Q: The target is a PqqD family protein from an unclassified Sphingomonas: MSDKVYRASEGVIFSEVEGETILLDTDSDKAFGLDAVAAHIWGLLQGDGKTRAQLIDAITQFYAVDRQLAGNDLDTLLDHLVDKKLVVCQLS

The starting binder is a nanobody, with residues numbered sequentially along each chain: QVQLQESGGGLVQPGGSLRLSCAASGSDSKILVMGWYRQVPGKERELVATIFGDNQKYFADSARGRFTISRGNAKNTVYLQMNNLKPEDTAVYYCWSLYRGEGLEETWGQGTQVTVSS

Predicted complex (target, then binder):
């Protein structure tokens, strides 16, 4: 549970344009937009990725939110991104 | 609302070249991405090339090395230069854009036919 690692899927390219973060999934040929919080989390998922605990730590250090609320919102976002195949989840 | 107007399609011999143009219009809309998709009847529409607002470019494997994408001086015009065309490039080519309207909006051109005669 705490040892799941989330990271951005291979083949997803992205760009920041006018404060928007746009993803292009080169496997599905579909584009997606991210809001500012999701874009921040997307940045954390680059490279080797992060565990849920690491993501919550980063969110609470950057935003003035309590840890439980951050965790709930993060879980919702991660479930959505995994469902869209934009993020992969692996046991470490 | 952003509207896209395409031009430049046509009939060309194998090995030839075509340049597609796409002009975007729409007052005060922020265009985030523009690009080209193509569709052969009976197949799914596939991405050919994109250019982001920061000028990052992507090309599908089928286009890489033969096609280039560029932005015109007006910034809301995009060109697809297609060189060394092959019969398998025959398709309807659609200009596509992702832009900020009331939300994140997607729009398509009407399509332009490219036919590479074997």
């Amino acid at each position: 549970m705490s040892d799941k690692v989330y990271r951005a899927s291979e083949g997803v390219i992205f760009s920041e344009v006018e404060g928007e973060t746009i993803l292009l999934d080169t496997d599905s040929d579909k584009a997606f937009g991210l809001d500012a919080v999701a874009a921040h989390i997307w940045g954390l998922l680059q490279g080797d990725g992060k565990t849920r605990a690491q993501l919550i730590d980063a969110i609470t250090q950057f935003y003035a939110v309590d840890r439980q609320l951050a965790g709930n919102d993060l879980d919702t976002l991660l479930d959505h991104l995994v469902d869209k195949k934009l993020v992969v989840c692996q046991l470490s | 609302q952003v509207q896209l107007q395409e031009s430049g399609g046509g009939l060309v011999q194998p090995g030839g070249s075509l340049r597609l143009s796409c002009a975007a219009s729409g007052s005060d809309s922020k265009i985030l991405v523009m690009g080209w998709y193509r569709q052969v009847p009976g197949k799914e529409r596939e991405l050919v090339a994109t250019i982001f607002g920061d000028n990052q470019k992507y090309f599908a494997d089928s286009a890489r090395g033969r096609f280039t994408i560029s932005r015109g001086n007006a910034k809301n015009t995009v060109y697809l230069q297609m060189n060394n065309l092959k019969p398998e490039d025959t398709a309807v080519y659609y200009c596509w854009s992702l832009y900020r309207g009331e939300g994140l909006e997607e729009t398509w051109g009407q399509g332009t036919q490219v036919t590479v005669s074997s």

A: All structures here are predicted, and the binding outcomes are computed from them rather than measured.

Q: The first mutant of the binder has G53I and D54E in CDR2 and R100Q in CDR3. Gly53 grazes target Val17, Asp54 hydrogen-bonds to target Ser15, and Arg100 forms a salt bridge with target Glu20. How do these mutations alter the interaction?

A: The predicted interaction is greatly diminished, and no reliable binding pose emerges. Glutamine cannot keep the salt bridge and the larger CDR2 residues may crowd the target, but their effects cannot be separated.

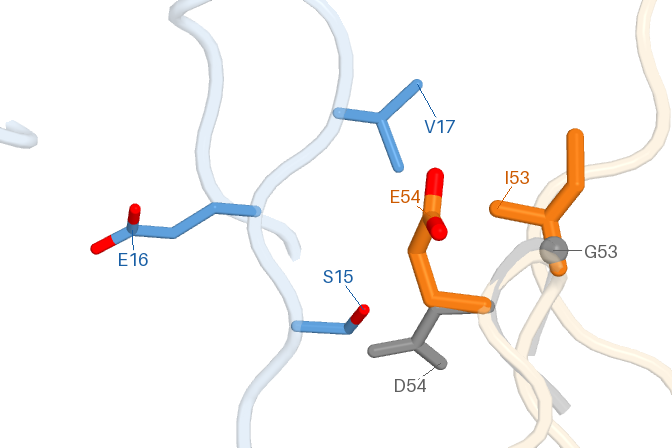
Binder mutations D54E and G53I near target Ser15, Glu16 and Val17, with old side chains gray, new ones orange and target residues blue. Each close-up shows one of several predicted models, with close polar atoms joined by dashes; the text follows the consensus of the predictions, so the two can differ.

Q: Binder Phe52 in CDR2 rests on target Ile13, Ser15, Ile22 and Leu24, Tyr58 in CDR2 on target Ile13, Leu24 and Thr26, and Leu104 in CDR3 on target Ile22. Is a mutant with F52N, Y58R and L104F likely to gain or lose affinity?

A: It is predicted to lose a great deal, with no dependable placement on the target. Trading two aromatic rings for polar groups probably suits these largely hydrophobic strands poorly.

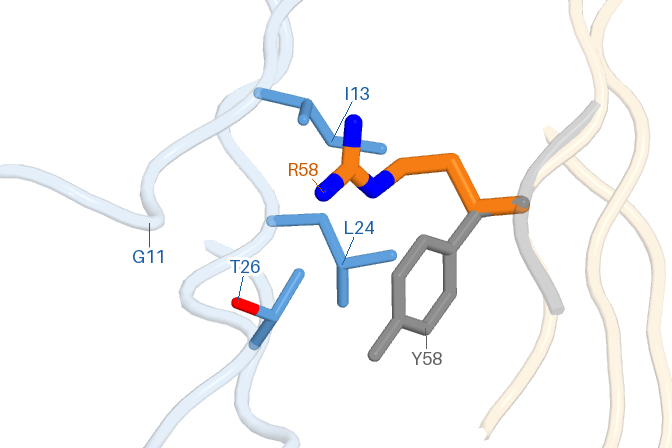
Y58R, overlaid on the parent's pose, with target Ile13, Leu24 and Thr26.

Q: Binder Lys30 in CDR1 lies against target Glu18, Thr50 in CDR2 meets target Leu24, and Gly53 grazes target Val17. Gain, loss or no change from K30R, T50K and G53R?

A: A large predicted loss. The complex is too uncertain to read contacts from, though long, charged side chains may not fit where small Thr50 and Gly53 sit.

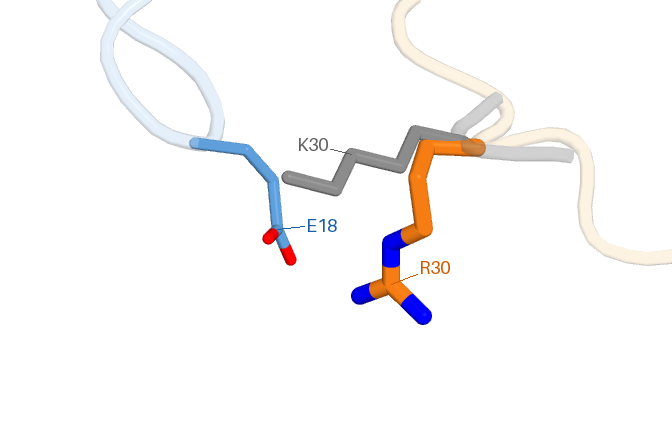
K30R, overlaid on the parent's pose, with target Glu18.

Q: Binder Leu32 in CDR1 touches target Val17, Glu20 and Ile22, Asp54 bonds to target Ser15, and Tyr99 in CDR3 has no stable contact. Is binding lost with L32K, D54N and Y99R?

A: No, it is predicted to improve, and this becomes the parent sequence. Lys32 still lies on target Val17 and Ile22, adding a salt bridge to Glu20 and a hydrogen bond to the Val17 backbone. Asn54 keeps target Ser15 and also bonds to the Glu16 backbone, while Arg99 makes no lasting contact. Elsewhere, binder Phe52 gains target Phe14 and Val17, and binder Lys30 leaves target Glu18.

Lysine plausibly suits a greasy patch with an acidic edge, and asparagine can donate a hydrogen bond where aspartate cannot. No single mutation can be credited, however.

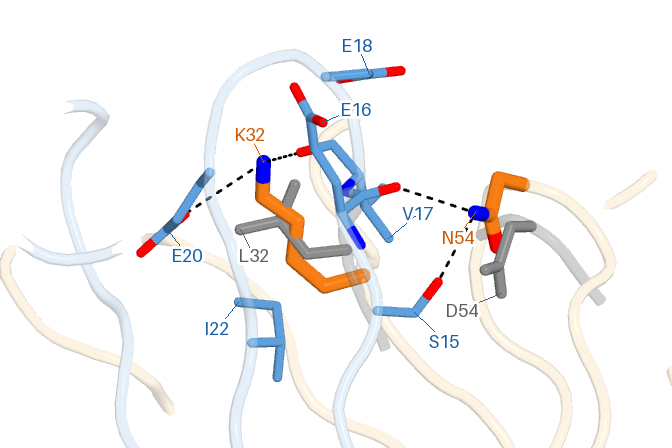
L32K and D54N with target Ser15, Glu16, Val17, Glu20 and Ile22.

Q: Binder Gln56 in CDR2 now touches and hydrogen-bonds to target Ser15, Gly53 skims target Val17, and Gly101 in CDR3 has no regular partner. What happens to binding with G53L, Q56N and G101D?

A: Predicted binding is roughly unchanged, so the parent sequence stays. Leu53 reaches target Val17 and Glu18, Asn56 touches target Ser15 without the hydrogen bond, and Asp101 stays unengaged. Binder Lys32 also pairs with target Glu18, so added contacts need not bring a benefit.

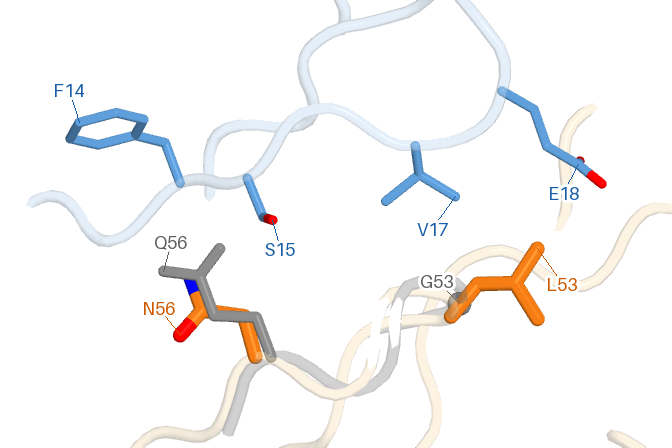
Q56N and G53L with target Phe14, Ser15, Val17 and Glu18.

Q: Binder Gln56 bonds to target Ser15. In CDR3, Leu98 touches target Ala31, and Leu104 covers target Ile22, Ala31 and Phe32. How do Q56L, L98W and L104H alter the interaction?

A: It is sharply diminished in the prediction. Trp98 spreads over target Ile22, Ala31 and Gly33, but His104 loses hold of the target and Leu56 cannot make the hydrogen bond. The new ring apparently fails to make up for those losses.

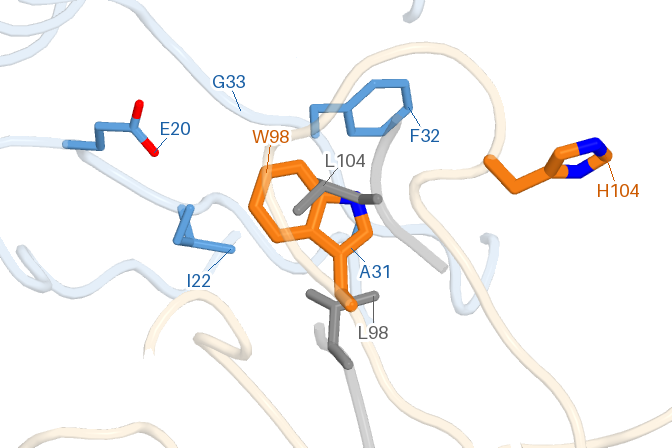
L98W and L104H with target Ile22, Ala31, Phe32 and Gly33.

Q: Binder Val33 in CDR1 brushes target Ile22, Leu98 meets target Ala31, and Gly101 has no stable contact. Are V33I, L98V and G101D likely to raise or lower affinity?

A: Likely neither; predicted affinity holds, and the mutations are not kept. Ile33 settles against target Ile22 and Val98 still reaches target Ala31, suggesting that both sites tolerate modest aliphatic changes.

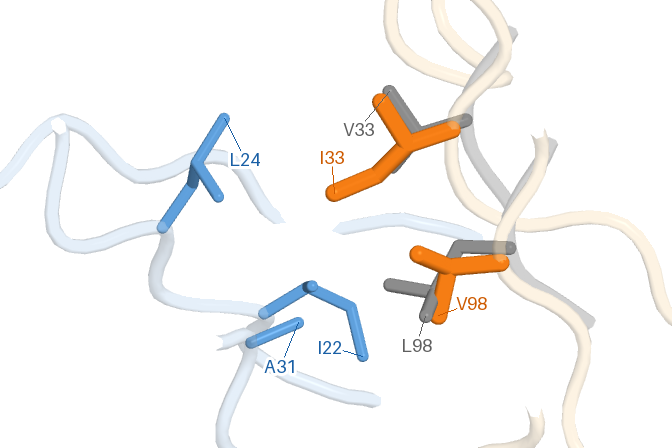
V33I and L98V with target Ile22, Leu24 and Ala31.

Q: Binder Ser29 in CDR1 skims target Glu18, Lys32 engages target Val17, Glu20 and Ile22, and Lys57 in CDR2 has no lasting contact. Gain, loss or no change from S29R, K32Y and K57P?

A: A large computed loss. Tyr32 keeps the packing, but has a hydrogen bond to target Glu20 in place of the salt bridge and loses the Val17 backbone bond. Arg29 and Pro57 find no steady partner. The missing charge may matter, and proline may also strain CDR2.

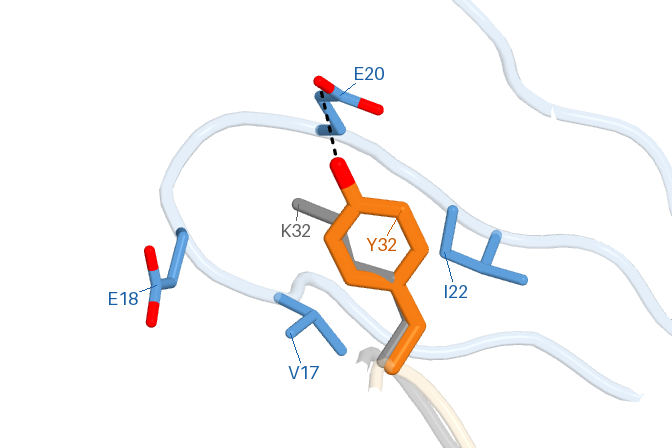
K32Y with target Val17, Glu18, Glu20 and Ile22.

Q: Binder Thr50 lightly touches target Ile13 and Leu24, Asn54 bonds to target Ser15 and Glu16, and Leu98 meets target Ala31. Is binding lost with T50L, N54D and L98M?

A: Yes, predicted binding declines steeply, leaving no trustworthy pose. Aspartate gives up asparagine's hydrogen-bond donor next to acidic target residues, and leucine may be too bulky at position 50.

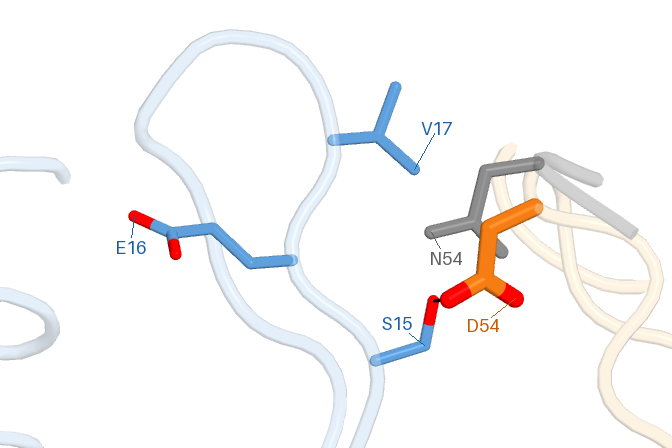
N54D with target Ser15, Glu16 and Val17.

Q: Binder Phe52 spans target Ile13, Phe14, Ser15, Val17 and Ile22, Tyr58 rests on target Ile13, and Leu104 covers target Ile22, Ala31 and Phe32. What happens with F52L, Y58M and L104F?

A: Modelled binding gets much weaker, and the binder's position becomes uncertain. All the replacements are hydrophobic, which suggests that shape matters as well as greasiness.

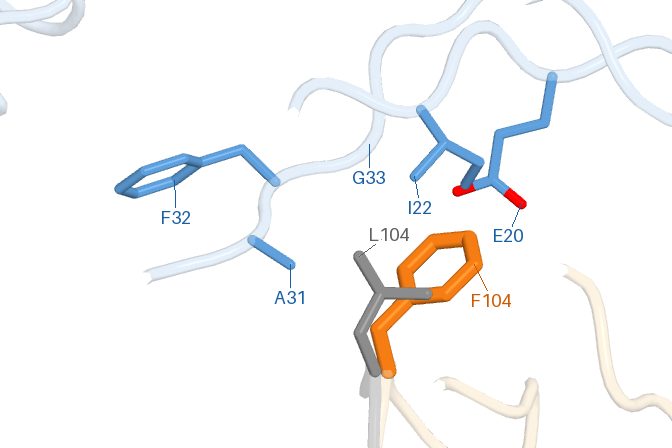
L104F, overlaid on the parent's pose, with target Ile22, Ala31 and Phe32.

Q: Binder Lys32 pairs with target Glu20, Thr50 brushes target Ile13 and Leu24, and Tyr58 lies on target Ile13. How do K32V, T50F and Y58D alter the interaction?

A: It is predicted to be severely diminished, with no convincing complex. Possible causes are the lost salt bridge, crowding at position 50 and a carboxylate placed against hydrophobic target Ile13.

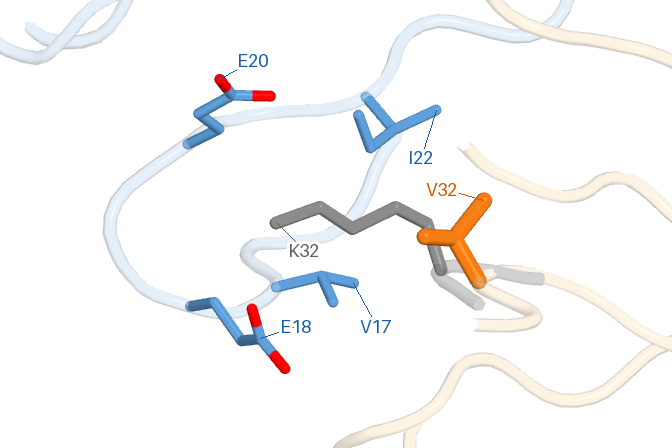
K32V with target Val17, Glu18, Glu20 and Ile22.

Q: Binder Phe52 and Leu104 cover patches that share target Ile22, while Asn54 bonds to target Ser15 and Glu16. Is a mutant with F52L, N54R and L104I likely to gain or lose affinity?

A: It is expected to lose heavily, and its contacts cannot be assigned reliably. Leucine offers less surface than the ring, and arginine is probably too long to reproduce asparagine's bonds.

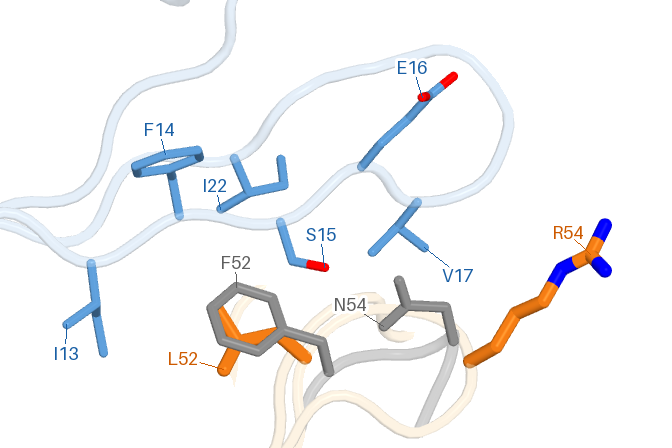
F52L and N54R, overlaid on the parent's pose, with target Ile13 through Val17 and Ile22.

Q: Binder Lys32 and Arg100 both form salt bridges with target Glu20, and Phe52 lies across the strand around target Ser15. Gain, loss or no change from K32R, F52W and R100S?

A: A predicted loss. Arg32 keeps its salt bridge but drops the bond to the target's Val17 backbone, Trp52 keeps the ring's contacts and adds target Leu24, and Ser100 only hydrogen-bonds to target Glu20. The poorer polar contacts may outweigh the extra packing.

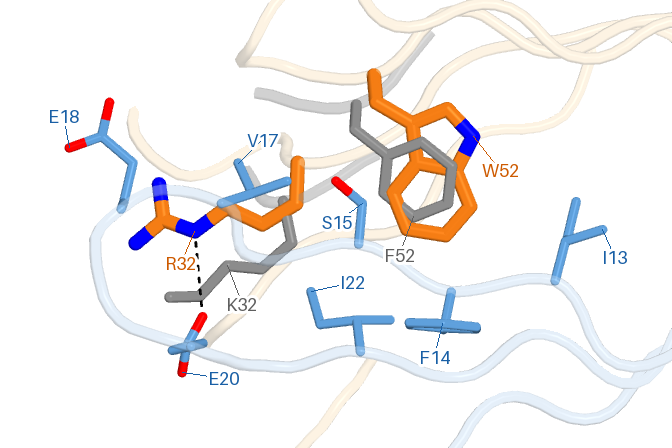
F52W and K32R with target Ile13, Phe14, Ser15, Val17, Glu20 and Ile22.

Q: Binder Asp28 in CDR1 and Asn55 in CDR2 have no stable contacts, while Gln56 touches and bonds to target Ser15. Is binding lost with D28I, N55G and Q56N?

A: No, a gain is predicted, and this mutant becomes the parent sequence. Asn56 keeps the hydrogen bond to target Ser15, while Ile28 and Gly55 remain unengaged. The contacts do not explain the gain, though glycine might ease the CDR2 turn.

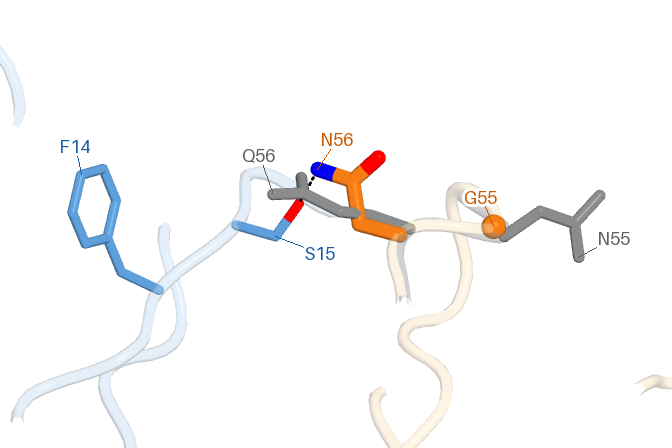
Q56N and N55G with target Phe14 and Ser15.

Q: Binder Lys32 bonds to target Val17 and Glu20, while Val33 and Gly53 only graze target Ile22 and Val17, respectively. What happens with K32L, V33I and G53L?

A: Predicted binding gets much weaker. Leu32 touches target Val17 and Ile22 but loses lysine's polar bonds. Ile33 hardly reaches target Ile22, Leu53 meets target Val17 and Glu18, and binder Phe52 slips off target Ile22. Since V33I and G53L each appear in a neutral mutant, suspicion falls mainly on K32L.

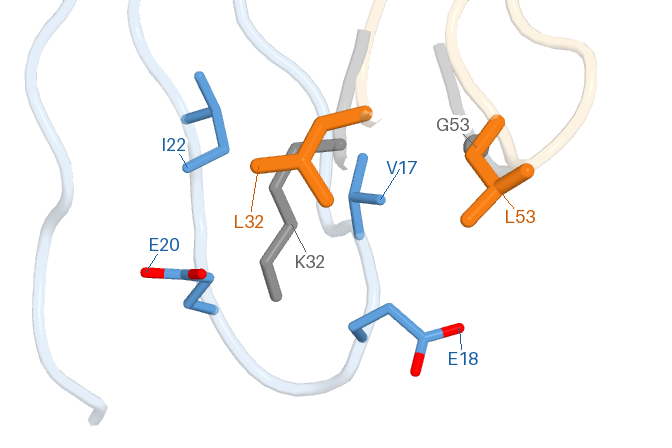
K32L and G53L with target Val17, Glu18, Glu20 and Ile22.

Q: Binder Asn54 bonds to target Ser15 and the Glu16 backbone, whereas Lys30 and CDR3's Glu102 lack steady partners. How do K30I, N54D and E102G alter the interaction?

A: The modelled interaction is diminished. Asp54 keeps target Ser15 but loses the backbone bond, and binder Asn56 loses its bond to Ser15. Ile30 and Gly102 stay unengaged, so the missing amide at position 54 is a plausible cause.

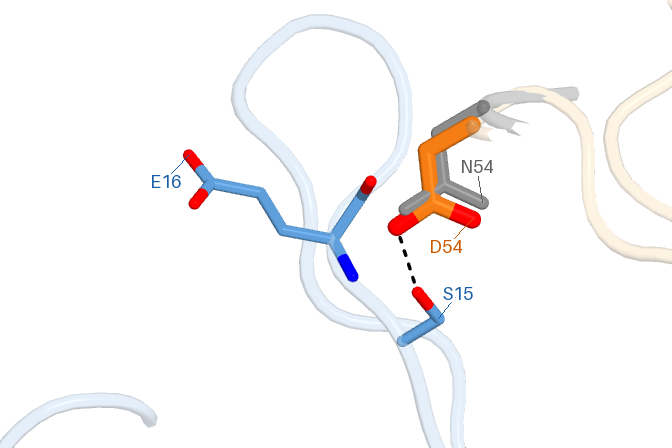
N54D with target Ser15 and Glu16.

Q: Binder Lys32 bonds to target Val17 and Glu20, Asn56 bonds to target Ser15, and Leu98 touches target Ala31. Are K32Q, N56T and L98H likely to raise or lower affinity?

A: They are predicted to lower it greatly. Thr56 and His98 keep those partners, but Gln32 loses the backbone bond and offers target Glu20 only a hydrogen bond. Binder Leu104 also leaves target Ile22, Ala31 and Phe32. New contacts, including a salt bridge from binder Arg100 to target Glu18, apparently cannot compensate.

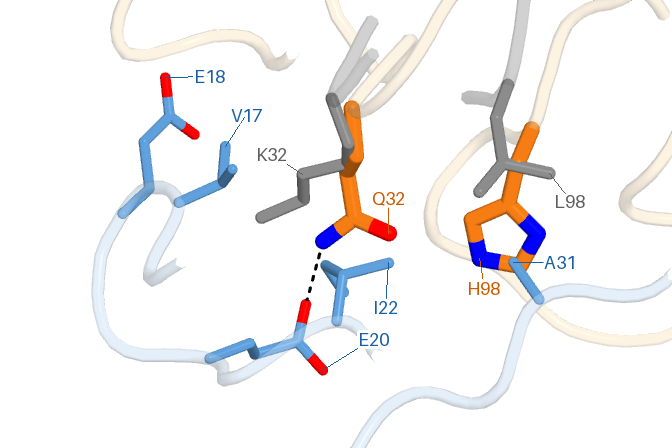
K32Q and L98H with target Val17, Glu20, Ile22 and Ala31.

Q: Binder Lys32 pairs with target Glu20, Phe52 covers the strand around target Ser15, and Tyr58 rests on target Ile13 and Thr26. Gain, loss or no change from K32N, F52M and Y58E?

A: A large predicted loss, with no credible pose. Removing the lysine's charge along with both rings probably takes away too much of the binder's grip.

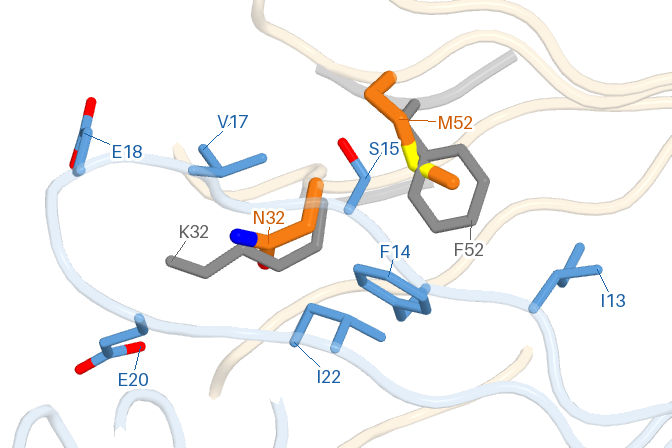
F52M and K32N with target Ile13, Phe14, Ser15, Val17, Glu20 and Ile22.

Q: Which design is best overall?

A: The one carrying L32K, D54N and Y99R together with D28I, N55G and Q56N. Its predicted binding is far better than the starting binder's, with moderate confidence in the modelled interface. Its sequence is: QVQLQESGGGLVQPGGSLRLSCAASGSISKIKVMGWYRQVPGKERELVATIFGNGNKYFADSARGRFTISRGNAKNTVYLQMNNLKPEDTAVYYCWSLRRGEGLEETWGQGTQVTVSS

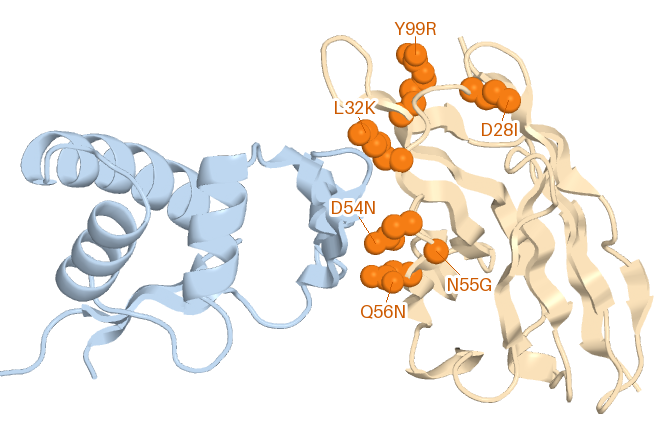
The whole final complex, with the target pale blue, the binder pale orange and side chains that differ from the start as orange spheres.

Q: What does this target want from a binder?

A: The predictions favor close hydrophobic cover of its exposed strands, bordered by specific polar bonds. On the binder, that means Phe52 across target Ile13, Phe14, Ser15, Val17 and Ile22, Tyr58 on target Ile13 and Thr26, and Leu104 on target Ile22, Ala31 and Phe32, with an aliphatic residue at position 98 alongside.

For polar contacts, they favor binder Lys32 and Arg100 around target Glu20, with the lysine also reaching the Val17 backbone. Binder Asn54 and Asn56 supply amides for target Ser15, and Asn54 also bonds to the Glu16 backbone.

Because the mutations come in groups, each preference is an inference. With that caution, the predictions favor avoiding any replacement of binder Lys32 or Leu104, loss of the rings at 52 and 58, a charge at 54, a neutral residue at 100, or extra bulk at 50.